# Antibody mutations against a DUF2249 protein

The target is a DUF2249 domain-containing protein from a Gammaproteobacteria bacterium.

Target sequence: MLDEKFFDASEMEPPAPFEQALSLLAELRPGEYLRMAHRMIPWPLLEYCQQRNLEHRVQSGETAKYDILFWYKQDTDRISHLFRGEP

Starting antibody Fv, numbered sequentially along each chain: VH: QVQLQQPGAELVKPGASVKLSCKASGYTSQWTGDHWVKQRPGHGLEWIGEIDIYYPIANYNEKIQKKATLTADKSSSTAFMQLSSLTSEDSAVYYCARETDIYNEDVWGAGTTVTVSS VL: DILLTQSPAILSVSPGERVSFSCRASQSVGKHLHWYQQRTNGSPRLLIKYTKRNVSGIPSRFSGSGSGTDFTLSINSVESEDIANYYCQQDKRMPETFGSGTKLEIK

All structures and binding effects here are predictions, not measurements, and may be mistaken.

## Heavy-chain loops and light-chain CDR-L2

Problem: How would binding shift with heavy-chain Asp52 to Leu and Ile102 to Asn?

Solution: It would probably stay level, so the starting design remains the parent, the design to beat. Leu52 keeps target Ile41 and adds Tyr66, while Asn102 lets go of target Pro44. The antibody shifts, gaining contact with target Pro14 but losing Trp43, so the changes may cancel.

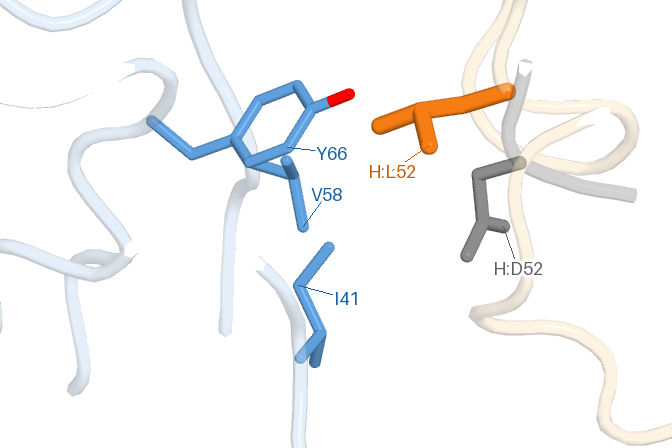
Heavy-chain Asp52 to Leu beside target Ile41, Val58 and Tyr66, with the old side chain gray, the new orange and the target blue. Each close-up shows one of several predicted models, with close polar atoms joined by dashes; the description keeps to bonds found in a majority of the models.

Problem: The light-chain Arg53 to Met variant and the parent bind about equally. True or false?

Solution: True, as predicted. A salt bridge to target Glu13 gives way to simple packing, suggesting that the positive charge is dispensable.

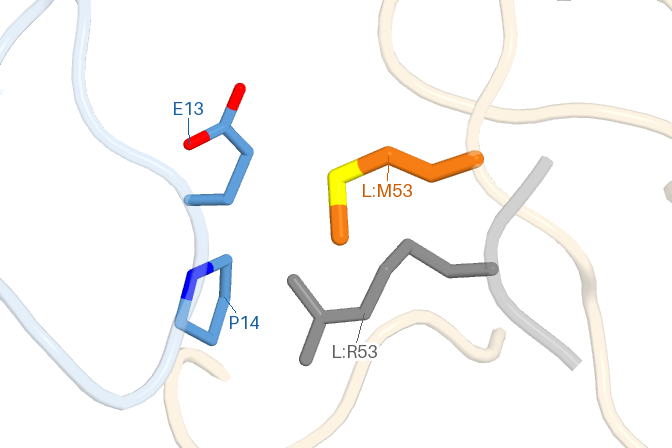
Light-chain Arg53 to Met near target Glu13 and Pro14.

Problem: If we mutate heavy-chain Glu50 and Asp52 both to Tyr, do we lose affinity?

Solution: Yes, predicted affinity falls. In the parent, Glu50 pairs with target Lys65 and Asp52 rests against target Ile41. The variant cannot be placed reliably; two large rings may crowd this patch.

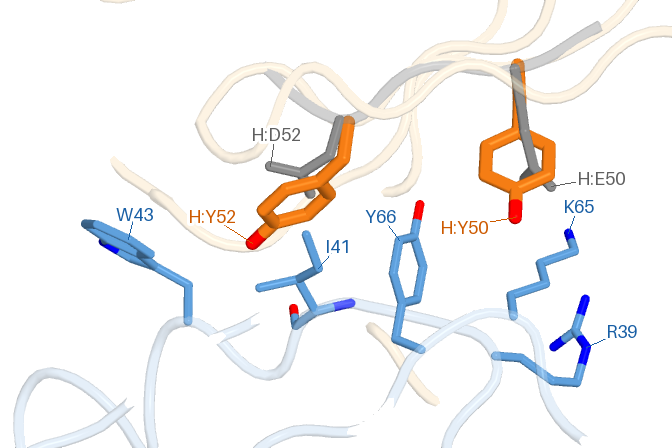
Heavy-chain Glu50 to Tyr and Asp52 to Tyr, overlaid on the parent's pose near target Ile41, Lys65 and Tyr66.

Problem: Does combining light-chain Arg53 to Tyr with Asp91 to Gln sacrifice binding strength?

Solution: No, modelled strength is preserved. Both salt bridges go: Tyr53 hydrogen-bonds to target Glu13 instead, and Gln91 only grazes target Arg39. New packing of light-chain Met94 against target Lys65 may compensate.

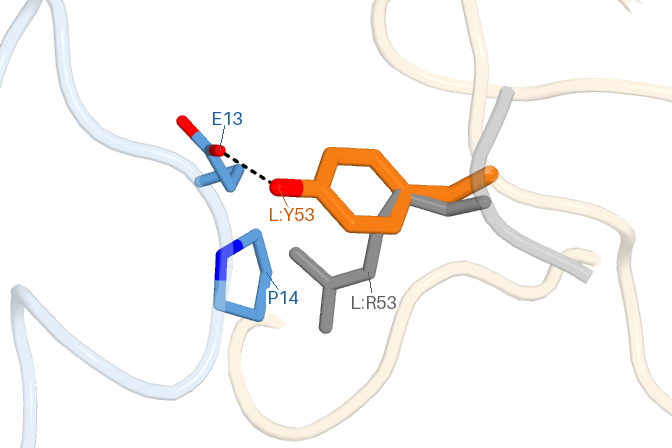
Light-chain Arg53 to Tyr near target Glu13 and Pro14.

Problem: How would binding respond to heavy-chain Tyr54 to Asn?

Solution: It is expected to hold steady. Asparagine lies against target Trp43 as tyrosine does, so this contact apparently needs no aromatic partner.

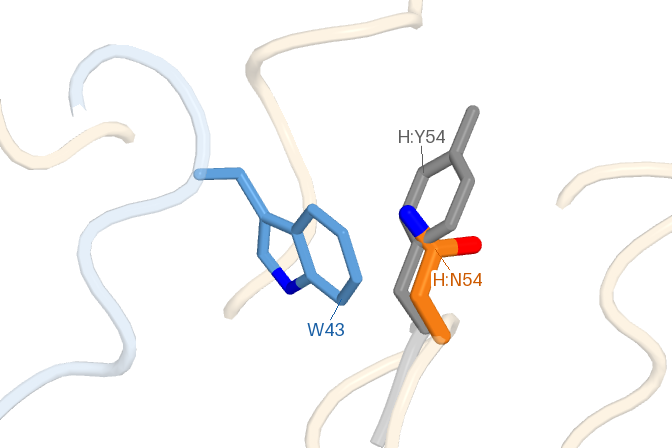
Heavy-chain Tyr54 to Asn beside target Trp43.

Problem: A variant with heavy-chain Tyr55 to Trp and light-chain Arg53 to Tyr matches the parent. True or false?

Solution: False; it is predicted to bind worse, and its placement is uncertain. The parent's Tyr55 nestles among target Ile41, Trp43 and Val58 and hydrogen-bonds to His56. Since light-chain Tyr53 is tolerated in an earlier step, the bulky tryptophan is the likelier cause.

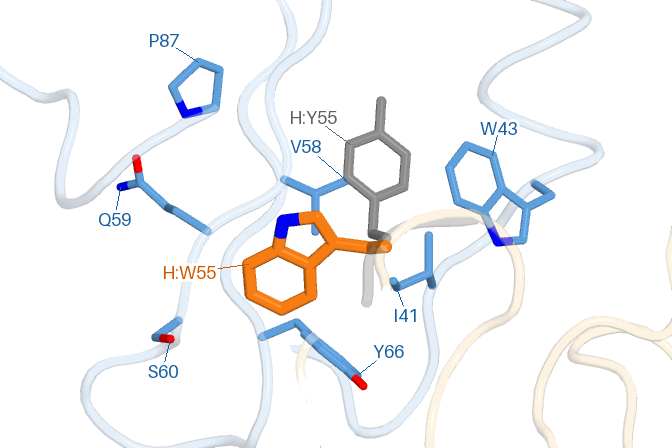
Heavy-chain Tyr55 to Trp near target Ile41, Trp43 and Val58.

Problem: If we make heavy-chain Gln30 to Ser, do we lose affinity?

Solution: No, computed affinity is kept. The shorter serine still reaches target Pro44, so glutamine's length seems to add little.

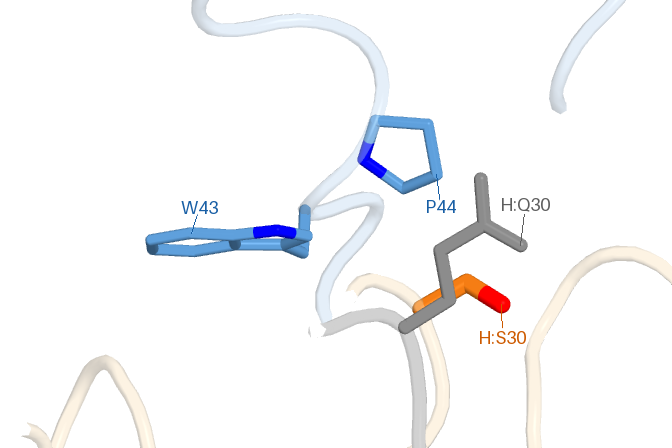
Heavy-chain Gln30 to Ser near target Trp43 and Pro44.

Problem: Do heavy-chain Glu99 to Arg and Tyr103 to Asp together cost binding strength?

Solution: Yes, predicted strength drops. In the parent, Glu99 leans on target Met40 and Tyr103 only brushes target Pro14. No dependable structure emerges for the variant, though a long, positive arginine might fit poorly beside Met40.

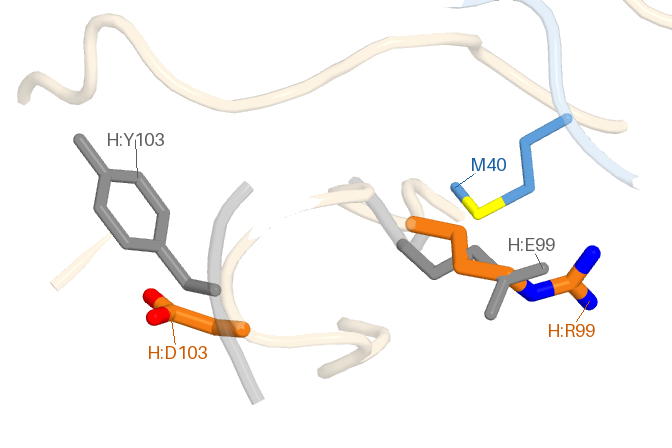
Heavy-chain Glu99 to Arg and Tyr103 to Asp, with target Met40.

Problem: How would binding shift with heavy-chain Tyr54 and Glu99 both mutated to Leu?

Solution: It would probably not shift. Leu54 maintains contact with target Trp43, Leu99 loses target Met40, and light-chain Met94 picks up target Lys65. Glutamate at position 99 appears replaceable.

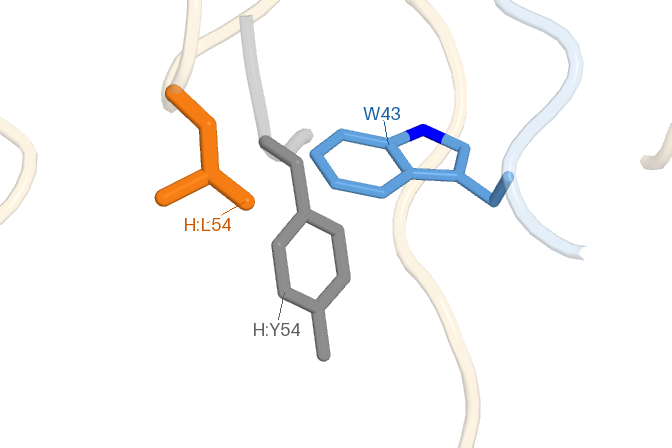
Heavy-chain Tyr54 to Leu beside target Trp43.

Problem: A variant with heavy-chain Tyr54 to Arg and Tyr55 to Phe binds about as well as the parent. True or false?

Solution: True, by prediction. Arg54 stays against target Trp43 and adds a salt bridge to Glu47. Phe55 keeps its hydrophobic neighbours but, lacking a hydroxyl, loses the hydrogen bond to target His56. The gain may mask the loss.

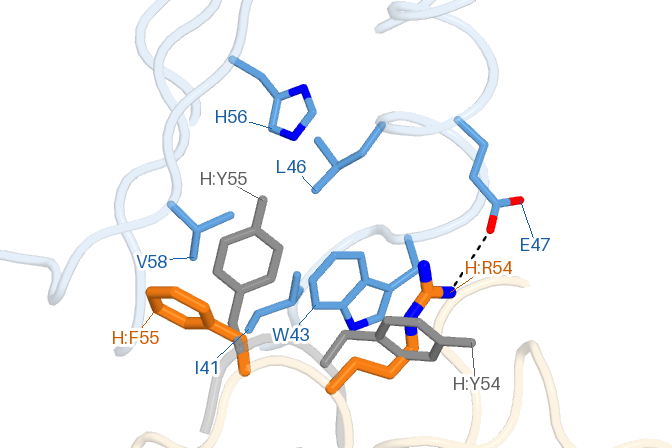
Heavy-chain Tyr54 to Arg and Tyr55 to Phe near target Trp43, Glu47, His56 and Val58.

## Light-chain CDR-L1 and the CDR3 loops

Problem: If we make light-chain Lys31 to Ser, does affinity suffer?

Solution: No, it is expected to hold. Serine hydrogen-bonds to target Glu13, which lysine hardly reaches, but light-chain Lys92 stops packing against target Glu11. With no net gain, the starting design is still the parent.

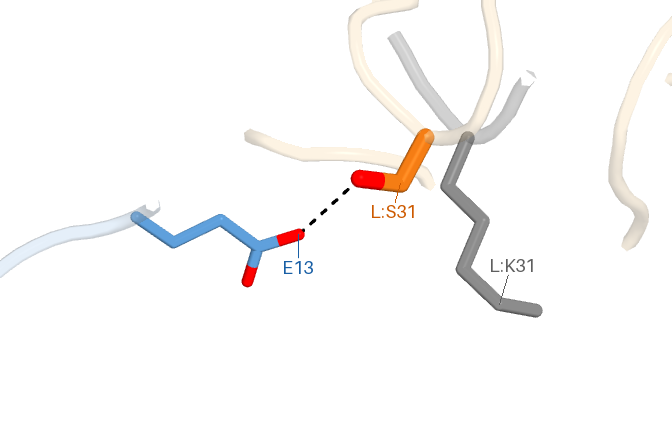
Light-chain Lys31 to Ser beside target Glu13.

Problem: Does pairing heavy-chain Tyr103 to Asp with light-chain His32 to Ile sacrifice binding strength?

Solution: No, predicted strength improves greatly, and this variant becomes the parent. Ile32 gives up histidine's hydrogen bond to target Glu11 but packs against both Glu11 and Arg39, perhaps suiting their hydrocarbon stems. Asp103, like the tyrosine, only skims target Pro14, while light-chain Met94 now meets target Lys65. Neither mutation is tested alone, so the credit belongs to the pair.

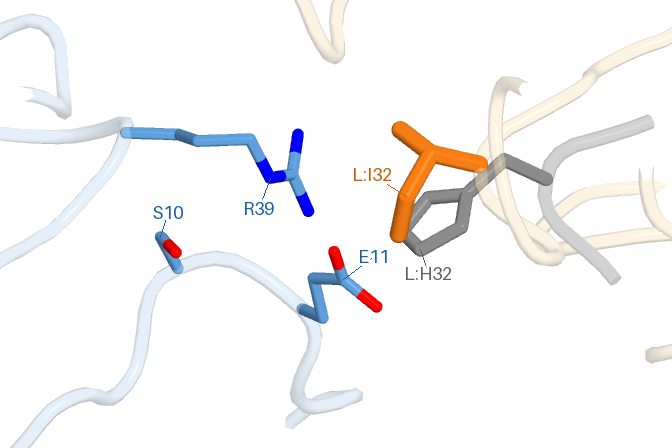
Light-chain His32 to Ile near target Ser10, Glu11 and Arg39.

Problem: How would binding shift with heavy-chain Asp103 to Glu and light-chain Asp91 to Tyr?

Solution: It would likely weaken. Glu103 remains marginal to target Pro14, while Tyr91 trades the salt bridge to target Arg39 for packing and a hydrogen bond. Since an earlier variant with Gln91 tolerates losing that bridge, the ring's bulk may matter, though Glu103 could contribute.

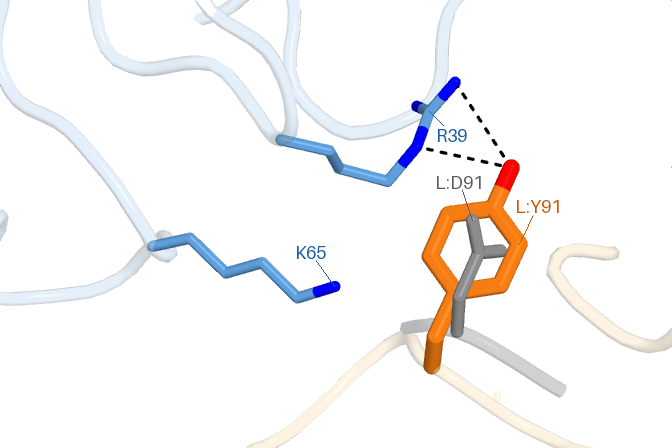
Light-chain Asp91 to Tyr near target Arg39 and Lys65.

Problem: The light-chain Met94 to Phe variant and the parent bind about equally. True or false?

Solution: False; the variant is predicted to bind better and becomes the parent. Methionine touches only target Lys65, whereas the broad phenyl ring also covers Tyr66, plausibly a snugger fit. Heavy-chain Glu50 swaps its salt bridge with target Lys65 for a hydrogen bond to Tyr66, and heavy-chain Ile102 gains target Phe18.

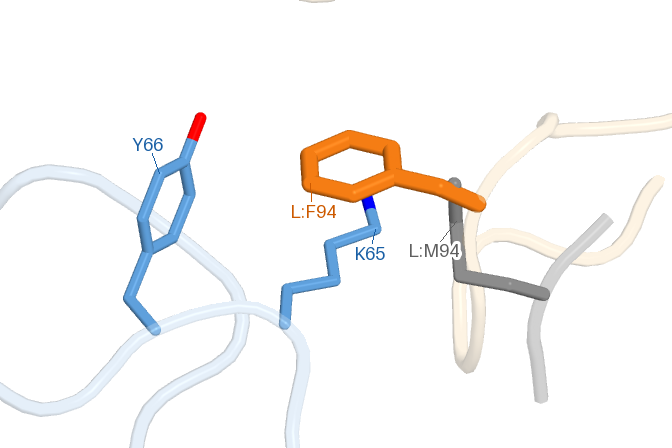
Light-chain Met94 to Phe beside target Lys65 and Tyr66.

## Heavy-chain CDR-H2 and CDR-H1

Problem: If we make heavy-chain Tyr55 to Trp on its own, do we lose affinity?

Solution: Yes, predicted affinity falls sharply. In this parent, Tyr55 sits among target Ile41, Leu46, His56 and Val58 and hydrogen-bonds to the Val58 backbone. Tryptophan reaches target Trp43 but loses both interactions with Val58, and heavy-chain Asn104 loses its hydrogen bond to target Pro14. The larger ring may unsettle the wider interface.

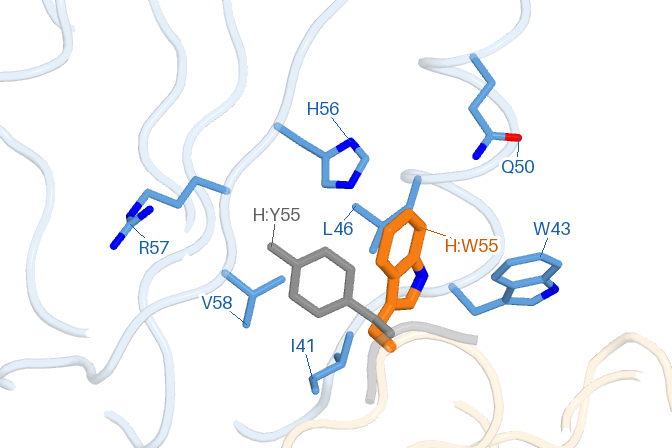
Heavy-chain Tyr55 to Trp among target Ile41, Trp43, Leu46, His56 and Val58.

Problem: Does heavy-chain Tyr55 to Phe alone sacrifice binding strength?

Solution: Yes, modelled strength drops steeply. Phenylalanine retains target Ile41 and Val58 but loses Leu46, His56 and the backbone hydrogen bond. Packing against target Phe18, His38 and Pro42 also disappears. The hydroxyl seems to anchor this parent; the earlier tolerance of Phe55 involves a different parent and an accompanying Arg54.

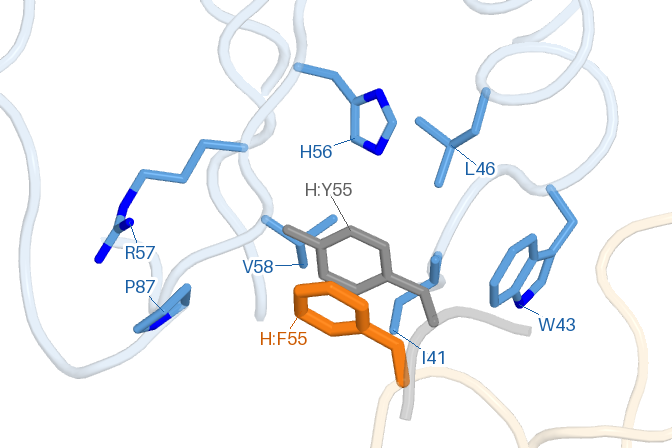
Heavy-chain Tyr55 to Phe among target Ile41, Leu46, His56 and Val58.

Problem: How would binding shift with heavy-chain Trp31 to Arg?

Solution: It would likely weaken greatly. Neither residue touches the target consistently, so direct contacts do not explain this. Heavy-chain CDR-H3 loses interactions with target Pro14, His38 and Pro44, hinting that tryptophan supports the loops' arrangement.

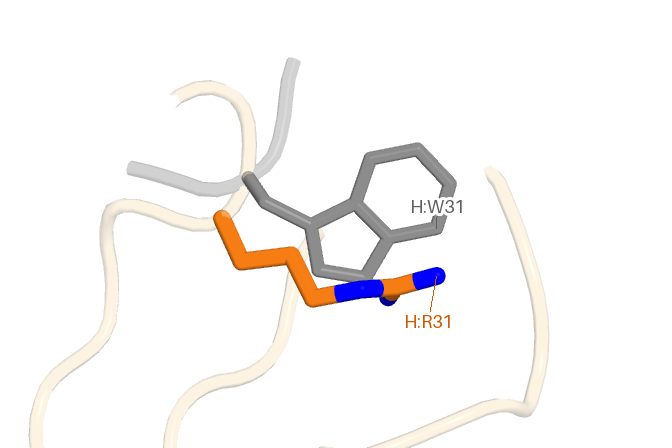
Heavy-chain Trp31 to Arg, with no target residue close enough to draw.

## What the target wants

The best design carries heavy-chain Tyr103 to Asp, light-chain His32 to Ile and light-chain Met94 to Phe. It is predicted to bind far better than the start, with moderate confidence in its interface.

Final sequence: VH: QVQLQQPGAELVKPGASVKLSCKASGYTSQWTGDHWVKQRPGHGLEWIGEIDIYYPIANYNEKIQKKATLTADKSSSTAFMQLSSLTSEDSAVYYCARETDIDNEDVWGAGTTVTVSS VL: DILLTQSPAILSVSPGERVSFSCRASQSVGKILHWYQQRTNGSPRLLIKYTKRNVSGIPSRFSGSGSGTDFTLSINSVESEDIANYYCQQDKRFPETFGSGTKLEIK

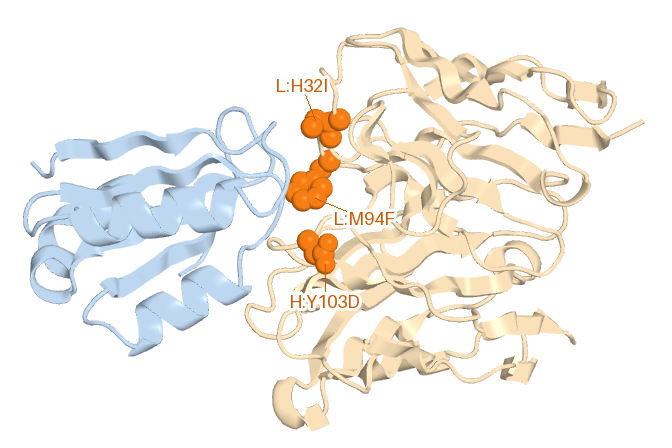
The final complex, with the target pale blue, the antibody pale orange and the mutated side chains as orange spheres.

The predictions favor tyrosine at heavy-chain 55, packing by target Ile41 and Leu46 and bonding to the Val58 backbone. They favor phenylalanine at light-chain 94 against target Lys65 and Tyr66, and isoleucine at light-chain 32 against target Glu11 and Arg39, together with aspartate at heavy-chain 103. Heavy-chain Asp101 and Ile102 bridge target His38, Phe18 and Pro44, while light-chain Asp91, Lys92 and Glu96 complement target Arg39, Glu11 and Lys65.

Heavy-chain 30 and 54 and light-chain 31 and 53 appear flexible, at least in the starting design. The predictions argue against replacing heavy-chain Tyr55 or Trp31 and, less certainly because these mutations come in pairs, against tyrosines at heavy-chain 50 and 52, arginine at heavy-chain 99 and tyrosine at light-chain 91.